# Refining a nanobody against a TOBE domain

The starting design is a 117-residue nanobody modelled against a TOBE domain-containing protein from Alteromonadales.

Target: FMGNYNVLSAPQAAQLLGLEIQGKLAIRPESIYVRESGREYAPHISKPTPAIIKNHQLLGNVIRYQVQVKGCEIAVDLLNRSSERLLQPGSKLELLFNLNELQQVS

Starting design: EVQLVESGGGLVQPGGSLRLSCVGSGRDFYYYSVGWYRQAPGQEPEFLARIFLRLRPTYADSVKGRFTISRDLAKSTVYLQMDYLKPEDTAVYYCNANNPQRGLEAWGQGTQVTVSS

Co-folded model of the target and the binder:
Amino acid sequence: FMGNYNVLSAPQAAQLLGLEIQGKLAIRPESIYVRESGREYAPHISKPTPAIIKNHQLLGNVIRYQVQVKGCEIAVDLLNRSSERLLQPGSKLELLFNLNELQQVS
Amino acid sequence: EVQLVESGGGLVQPGGSLRLSCVGSGRDFYYYSVGWYRQAPGQEPEFLARIFLRLRPTYADSVKGRFTISRDLAKSTVYLQMDYLKPEDTAVYYCNANNPQRGLEAWGQGTQVTVSS
């Protein structure tokens, strides 16, 4: 339930996604993406939301970034590609949420 | 870019039931948050129920247990089943579709529900 999920309270779901819900939502770090310039996204992907890198953890083939977005801290998993640099604290980016991967909890 | 058409309103006796339908046009209708509101003359609009994706529907306390929102994806339709209707439920009922991710909102034309003996 907690180990590999972002958990959003009702106020956080409203702030981040514009959703009015009862209870809480969960979304996995691998179901949140960093926007790539020039790429179009399917209708189930949210609009881009500005965010700032806070720190990271190396989890083998995955880098877990802790990201600040609209007053919330969100974990986002990206592939750990040896040819790419780590995003540094303070880096600005845009997050995309896979709305089909939202889960209702509690 | 979504258009909504409501139907199913009418005259019903107290204690009766009605099912309202909201048919949405457009391929992305599923990704809209769809809700029902009502407005009686001289009153502010009142939120009733909302459905979004696979999440648990939400209800206003005033109708919880009597009204049920549901959807049929194949027909692009959202329903409001209204049971145990009371004269106080008399109003024009509106369907609303909201996609805050795209900044899009649409309202239906409204359907009259009258609960009277």

All structures and binding outcomes here are computed predictions, not laboratory measurements. Numbering runs sequentially along each chain and follows no antibody scheme.

The binder sits mostly on target loops. In CDR1, D28 and Y31 meet target P43, with Y31 also reaching H44. In CDR2, F52, L53, L55, R56 and T58 rest against target L19, L99, L25, Q104 and Q22, respectively. In CDR3, P100 touches target G18, while Q101 and R102 hydrogen-bond to the target's backbone.

Each candidate is made from, and compared with, the working design, the best so far. Replacements carry forward only when the candidate improves on it.

## 1. Q101Y

For the Q101Y variant, we'd expect weaker binding than the working design's. Binder Q101 hydrogen-bonds to the backbone of target L17 and K47 and lies against S46. With tyrosine, the binder cannot be placed reliably, probably because the ring cannot reproduce the amide's bridge between these segments.

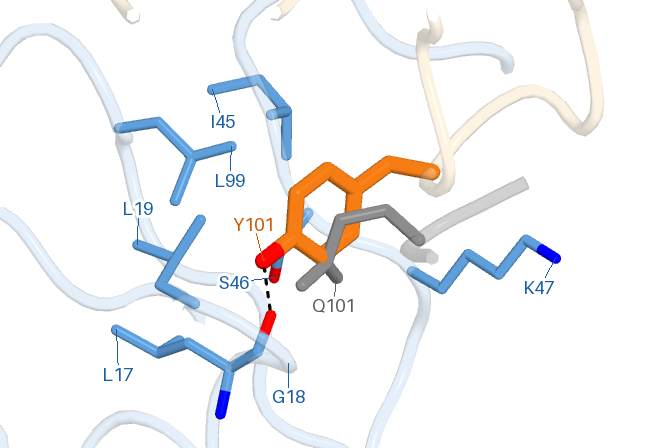
Q101Y near target L17, S46 and K47, with the old side chain gray, the new one orange and target residues blue. These views use one predicted model apiece and draw its polar contacts as dashes; the text counts only contacts that most of the models share.

## 2. L104R

Introducing L104R into the binder leaves its predicted affinity about the same. Neither side chain at this CDR3 position makes lasting contact with the target, and leucine stays.

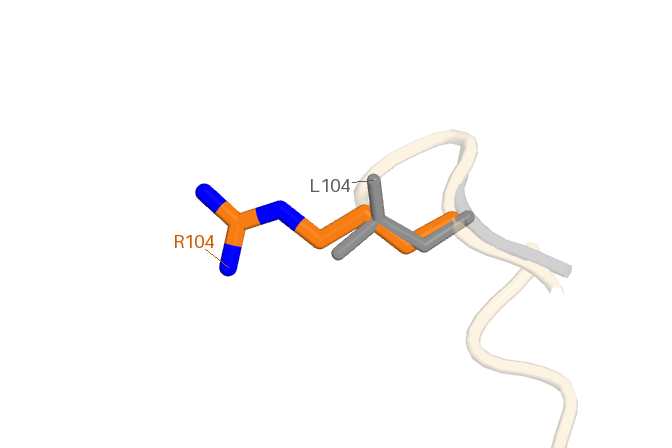
L104R, with no target residue near enough to draw.

## 3. D28M/R56L/T58N

Under D28M/R56L/T58N, predicted affinity goes down. The original residues touch target P43, Q104 and Q22, respectively, and R56 adds a backbone hydrogen bond to Q104. The candidate has no dependable binding geometry, and no single replacement can be blamed.

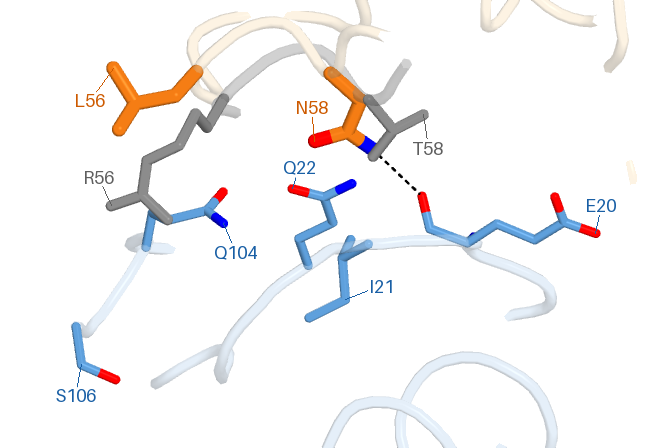
R56L/T58N near target E20, Q22 and Q104.

## 4. Y31L/S33A/L53R

With Y31L/S33A/L53R, modelled binding improves. Binder L31 covers target P43 and H44 as tyrosine did, while position 33 has no steady partner before or after. R53 preserves the contact with target L99 and adds a hydrogen bond to N100. Elsewhere, binder L55 reaches target Q103, and binder Q101 reaches target L99. This comparison cannot apportion the credit, and all three replacements enter the working design.

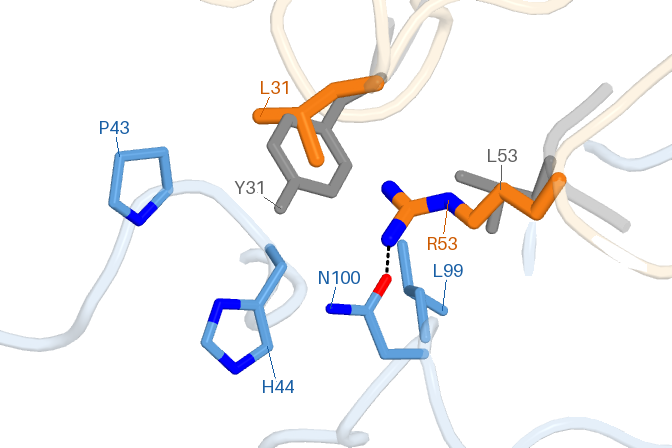
Y31L/L53R beside target P43, H44, L99 and N100.

## 5. Q101S

The Q101S variant is expected to bind more weakly than the working design. No convincing complex emerges. Serine is polar, but probably too short to span the backbone of target L17 and K47. Since tyrosine also does worse, both reach and hydrogen-bond geometry appear to matter.

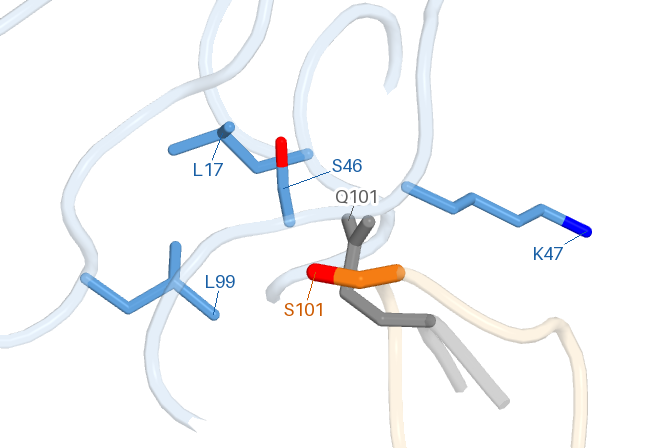
Q101S among target L17, S46, K47 and L99.

## 6. P100V

Introducing P100V keeps computed affinity roughly level. Valine only grazes target G18, where proline rests, and binder R53 loses contact with target L99. Proline's rigid ring seems dispensable, but the replacement is not adopted here.

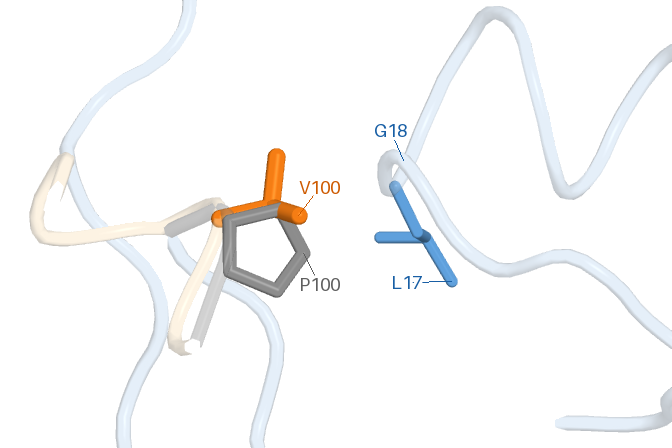
P100V beside target L17 and G18.

## 7. R102G

Under R102G, predicted affinity falls sharply. Binder R102 hydrogen-bonds to the backbone of target I45, whereas the glycine candidate finds no reliable placement. Glycine removes the side chain and allows more backbone motion, so both a lost anchor and a looser CDR3 may contribute.

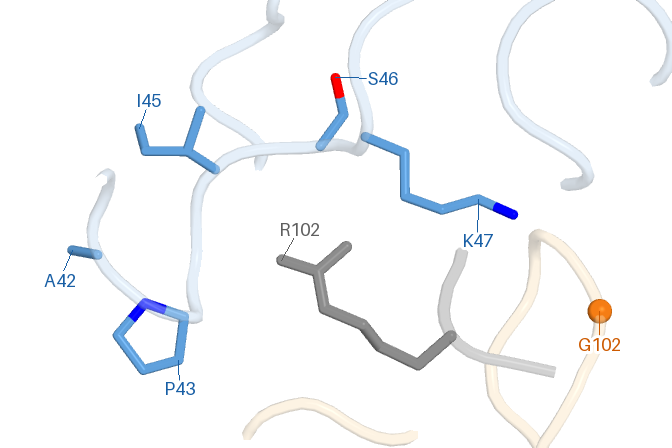
R102G laid onto the earlier design's pose, near target P43, I45 and K47.

## 8. R53A/R56K

With R53A/R56K, modelled binding weakens greatly. In the working design, R53 engages target L99 and N100, while R56 engages target Q104 and the backbone of S106. Alanine gives up reach, and lysine offers fewer hydrogen-bonding options than arginine. Either could explain why the binder's position becomes uncertain.

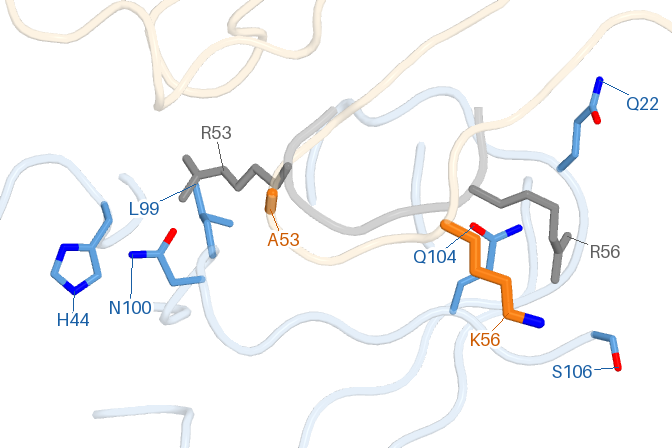
R53A/R56K near target L99, N100, Q104 and S106.

## 9. R53E

For the R53E variant, we'd expect much weaker binding than the working design's. Arginine's contacts with target L99 and N100 give way to a poorly defined complex. Glutamate is shorter and negatively charged, and plausibly puts its carboxylate where target L99 favors a hydrocarbon neighbor.

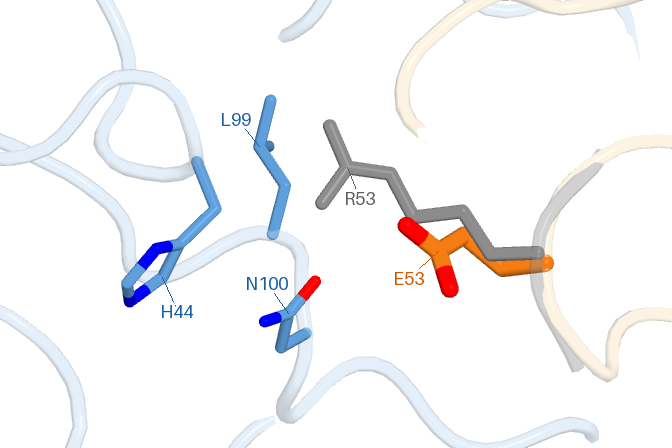
R53E beside target H44, L99 and N100.

## 10. T58L

Introducing T58L raises the binder's predicted affinity. Leucine keeps threonine's contact with target Q22 and extends to E20, although binder Q101 slips off target L99. Glutamate and glutamine have hydrocarbon stems beneath their polar tips, which may suit the longer, nonpolar leucine. T58L joins the working design.

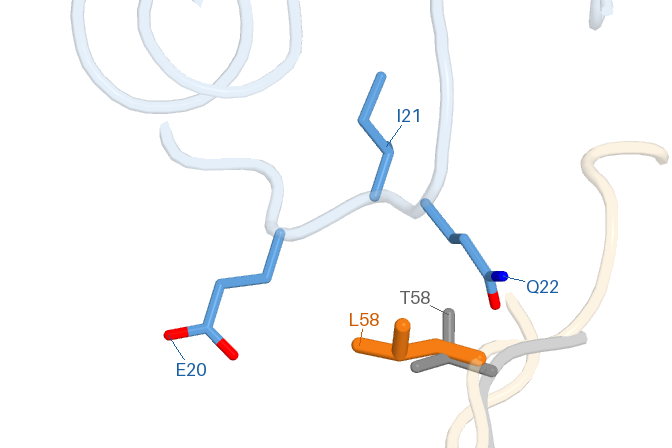
T58L alongside target E20, I21 and Q22.

## 11. L31Y/R56K

Under L31Y/R56K, computed affinity drops. Tyrosine still meets target P43 and H44. Lysine retains the contacts with target Q104 but lacks the hydrogen bond that arginine now makes to the backbone of target Q22. Binder L55 also loses target Q103. These losses may matter, but the two replacements cannot be separated here.

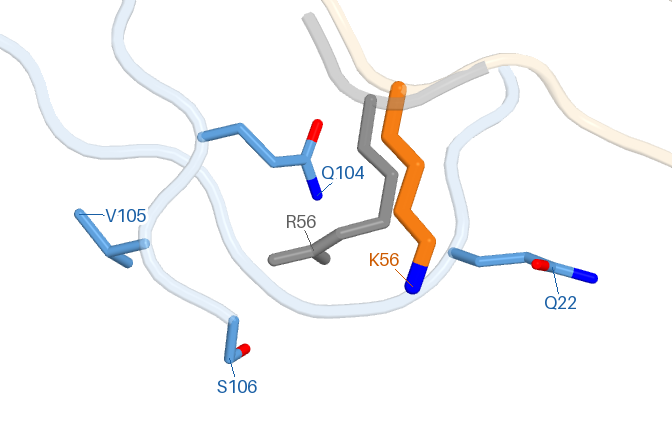
R56K near target Q22, Q104 and S106.

## 12. L31S

With L31S, predicted binding weakens. Serine makes no persistent contact where leucine covers target P43 and H44. Binder D28 picks up target P43, apparently without compensating. This suggests that the two target rings need a larger nonpolar partner.

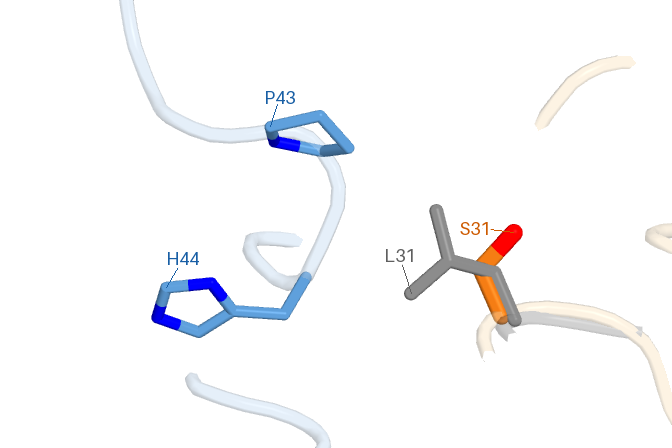
L31S beside target P43 and H44.

## 13. R54H/P100V

The R54H/P100V variant is expected to bind more strongly than the working design. Binder R54 has no steady partner, but histidine settles against target N100 and L102 and hydrogen-bonds to the latter's backbone. Binder V100 touches target G18 as proline did. Elsewhere, R53 gains packing and a hydrogen bond at target H44, and Q101 regains target L99. Binder L55 loses target Q103, and R56 loses its backbone hydrogen bond to target Q104.

Because P100V alone is neutral in an earlier background, the compact, polar histidine ring is the likelier source of the gain. Both replacements carry forward.

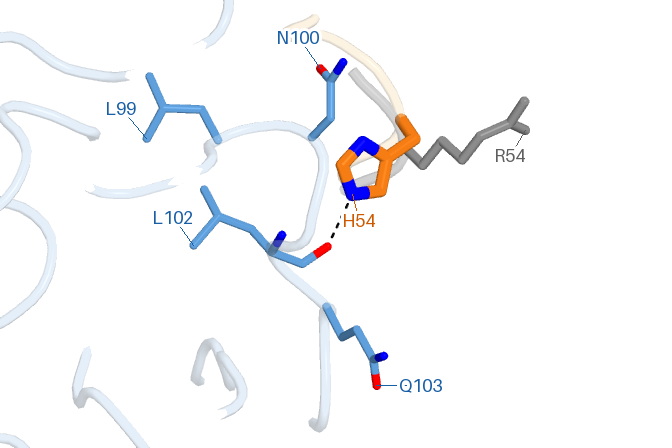
R54H near target L99, N100, L102 and Q103.

## 14. L31Y

Introducing L31Y alone lowers modelled affinity. Both side chains contact target P43 and H44, so the local contacts do not explain the difference. However, binder R53 loses its hydrogen bond to the backbone of target H44, and binder Q101 loses target L99. The bulkier ring may shift its neighbors, making leucine a better fit than either tyrosine or serine.

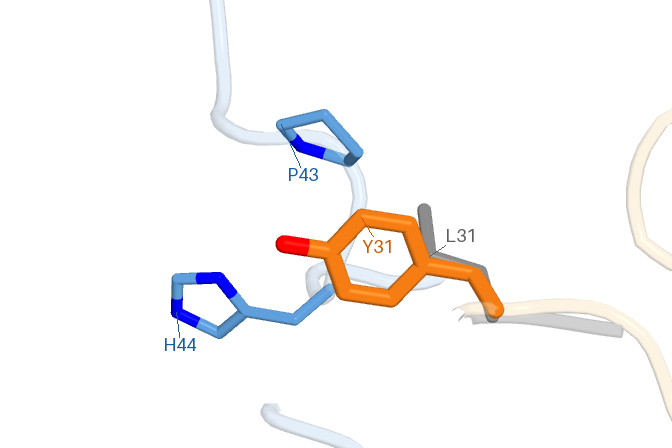
L31Y beside target P43 and H44.

## 15. R53L

Under R53L, predicted affinity goes up. Leucine keeps only the contact with target L99, giving up arginine's interactions with H44 and N100, so contacts alone do not explain the gain. Hydrogen bonds must repay the cost of stripping water from a charged group, and leucine may cover target L99 more cheaply.

The starting residue thus returns to the working design. In hindsight, candidate 4 may owe more to Y31L than to L53R, although the surrounding sequence has since changed.

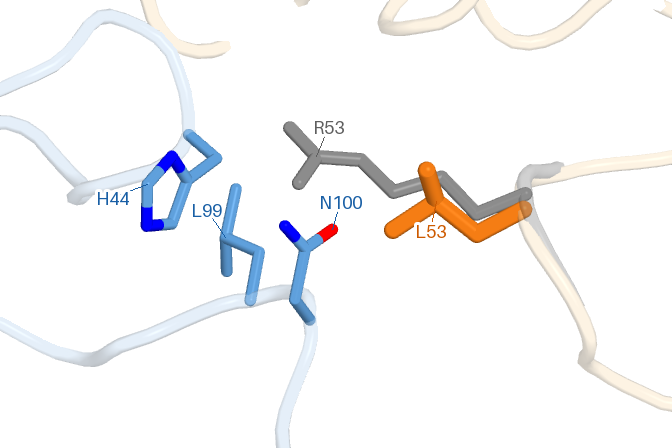
R53L near target H44, L99 and N100.

## 16. R50N/F52P/L55P

With R50N/F52P/L55P, computed binding weakens severely. In the working design, R50 forms a salt bridge with target E20, F52 lies against target L19, and L55 meets target L25 and L102. The candidate has no trustworthy placement. Lost charge, lost hydrophobic surface and distortion of CDR2 by the prolines are all possible causes, and the replacements are discarded.

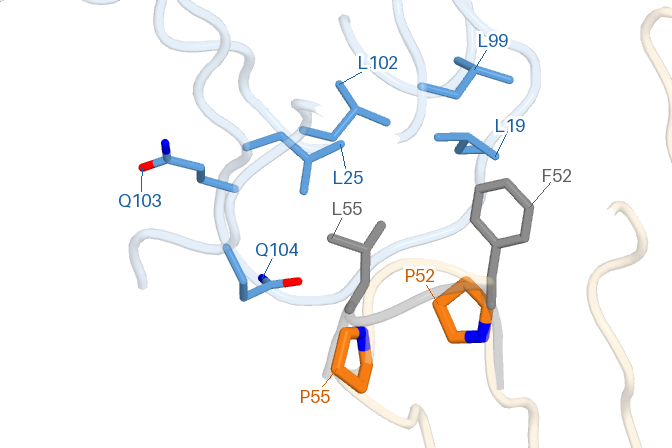
F52P/L55P laid onto the earlier design's pose, near target L19, L25 and L102.

## What this target favors

Candidate 15 is the best design overall, with predicted binding far better than the starting design's. It carries Y31L/S33A/R54H/T58L/P100V, and confidence in its modelled interface is moderate.

Final design: EVQLVESGGGLVQPGGSLRLSCVGSGRDFYLYAVGWYRQAPGQEPEFLARIFLHLRPLYADSVKGRFTISRDLAKSTVYLQMDYLKPEDTAVYYCNANNVQRGLEAWGQGTQVTVSS

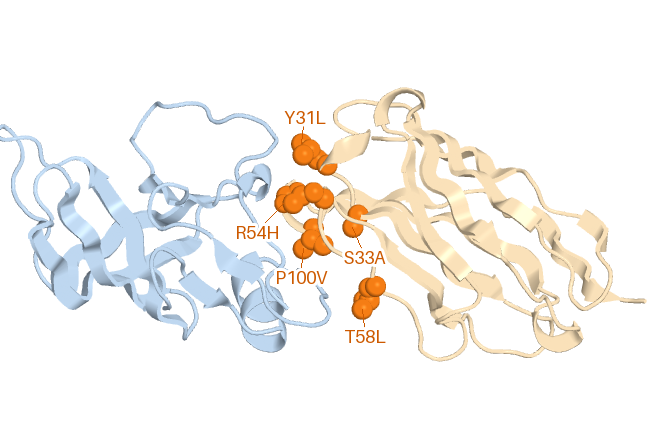
The final complex, with the target pale blue, the binder pale orange and side chains that differ from the start as orange spheres.

The predictions favor leucine at binder position 31 against target P43 and H44, at 53 against target L99, and at 58 against target E20 and Q22. They also favor polar side chains that reach the target's backbone: Q101 to target L17 and K47, probably H54 to target L102, and R102, although its bond to target I45 appears only in earlier designs.

Binder R50, F52, L55 and R56 supply a salt bridge, hydrophobic packing and hydrogen bonding. They appear worth keeping, though the evidence comes only from combined replacements. Binder positions 100 and 104 tolerate the replacements tried, and the contribution of S33A is unknown.

The predictions disfavor serine or tyrosine at binder positions 31 and 101, glutamate at 53, glycine at 102 and, less certainly, prolines in CDR2. Overall, they favor medium-sized nonpolar side chains on the target's hydrocarbon surfaces, with polar groups placed where they can reach its backbone.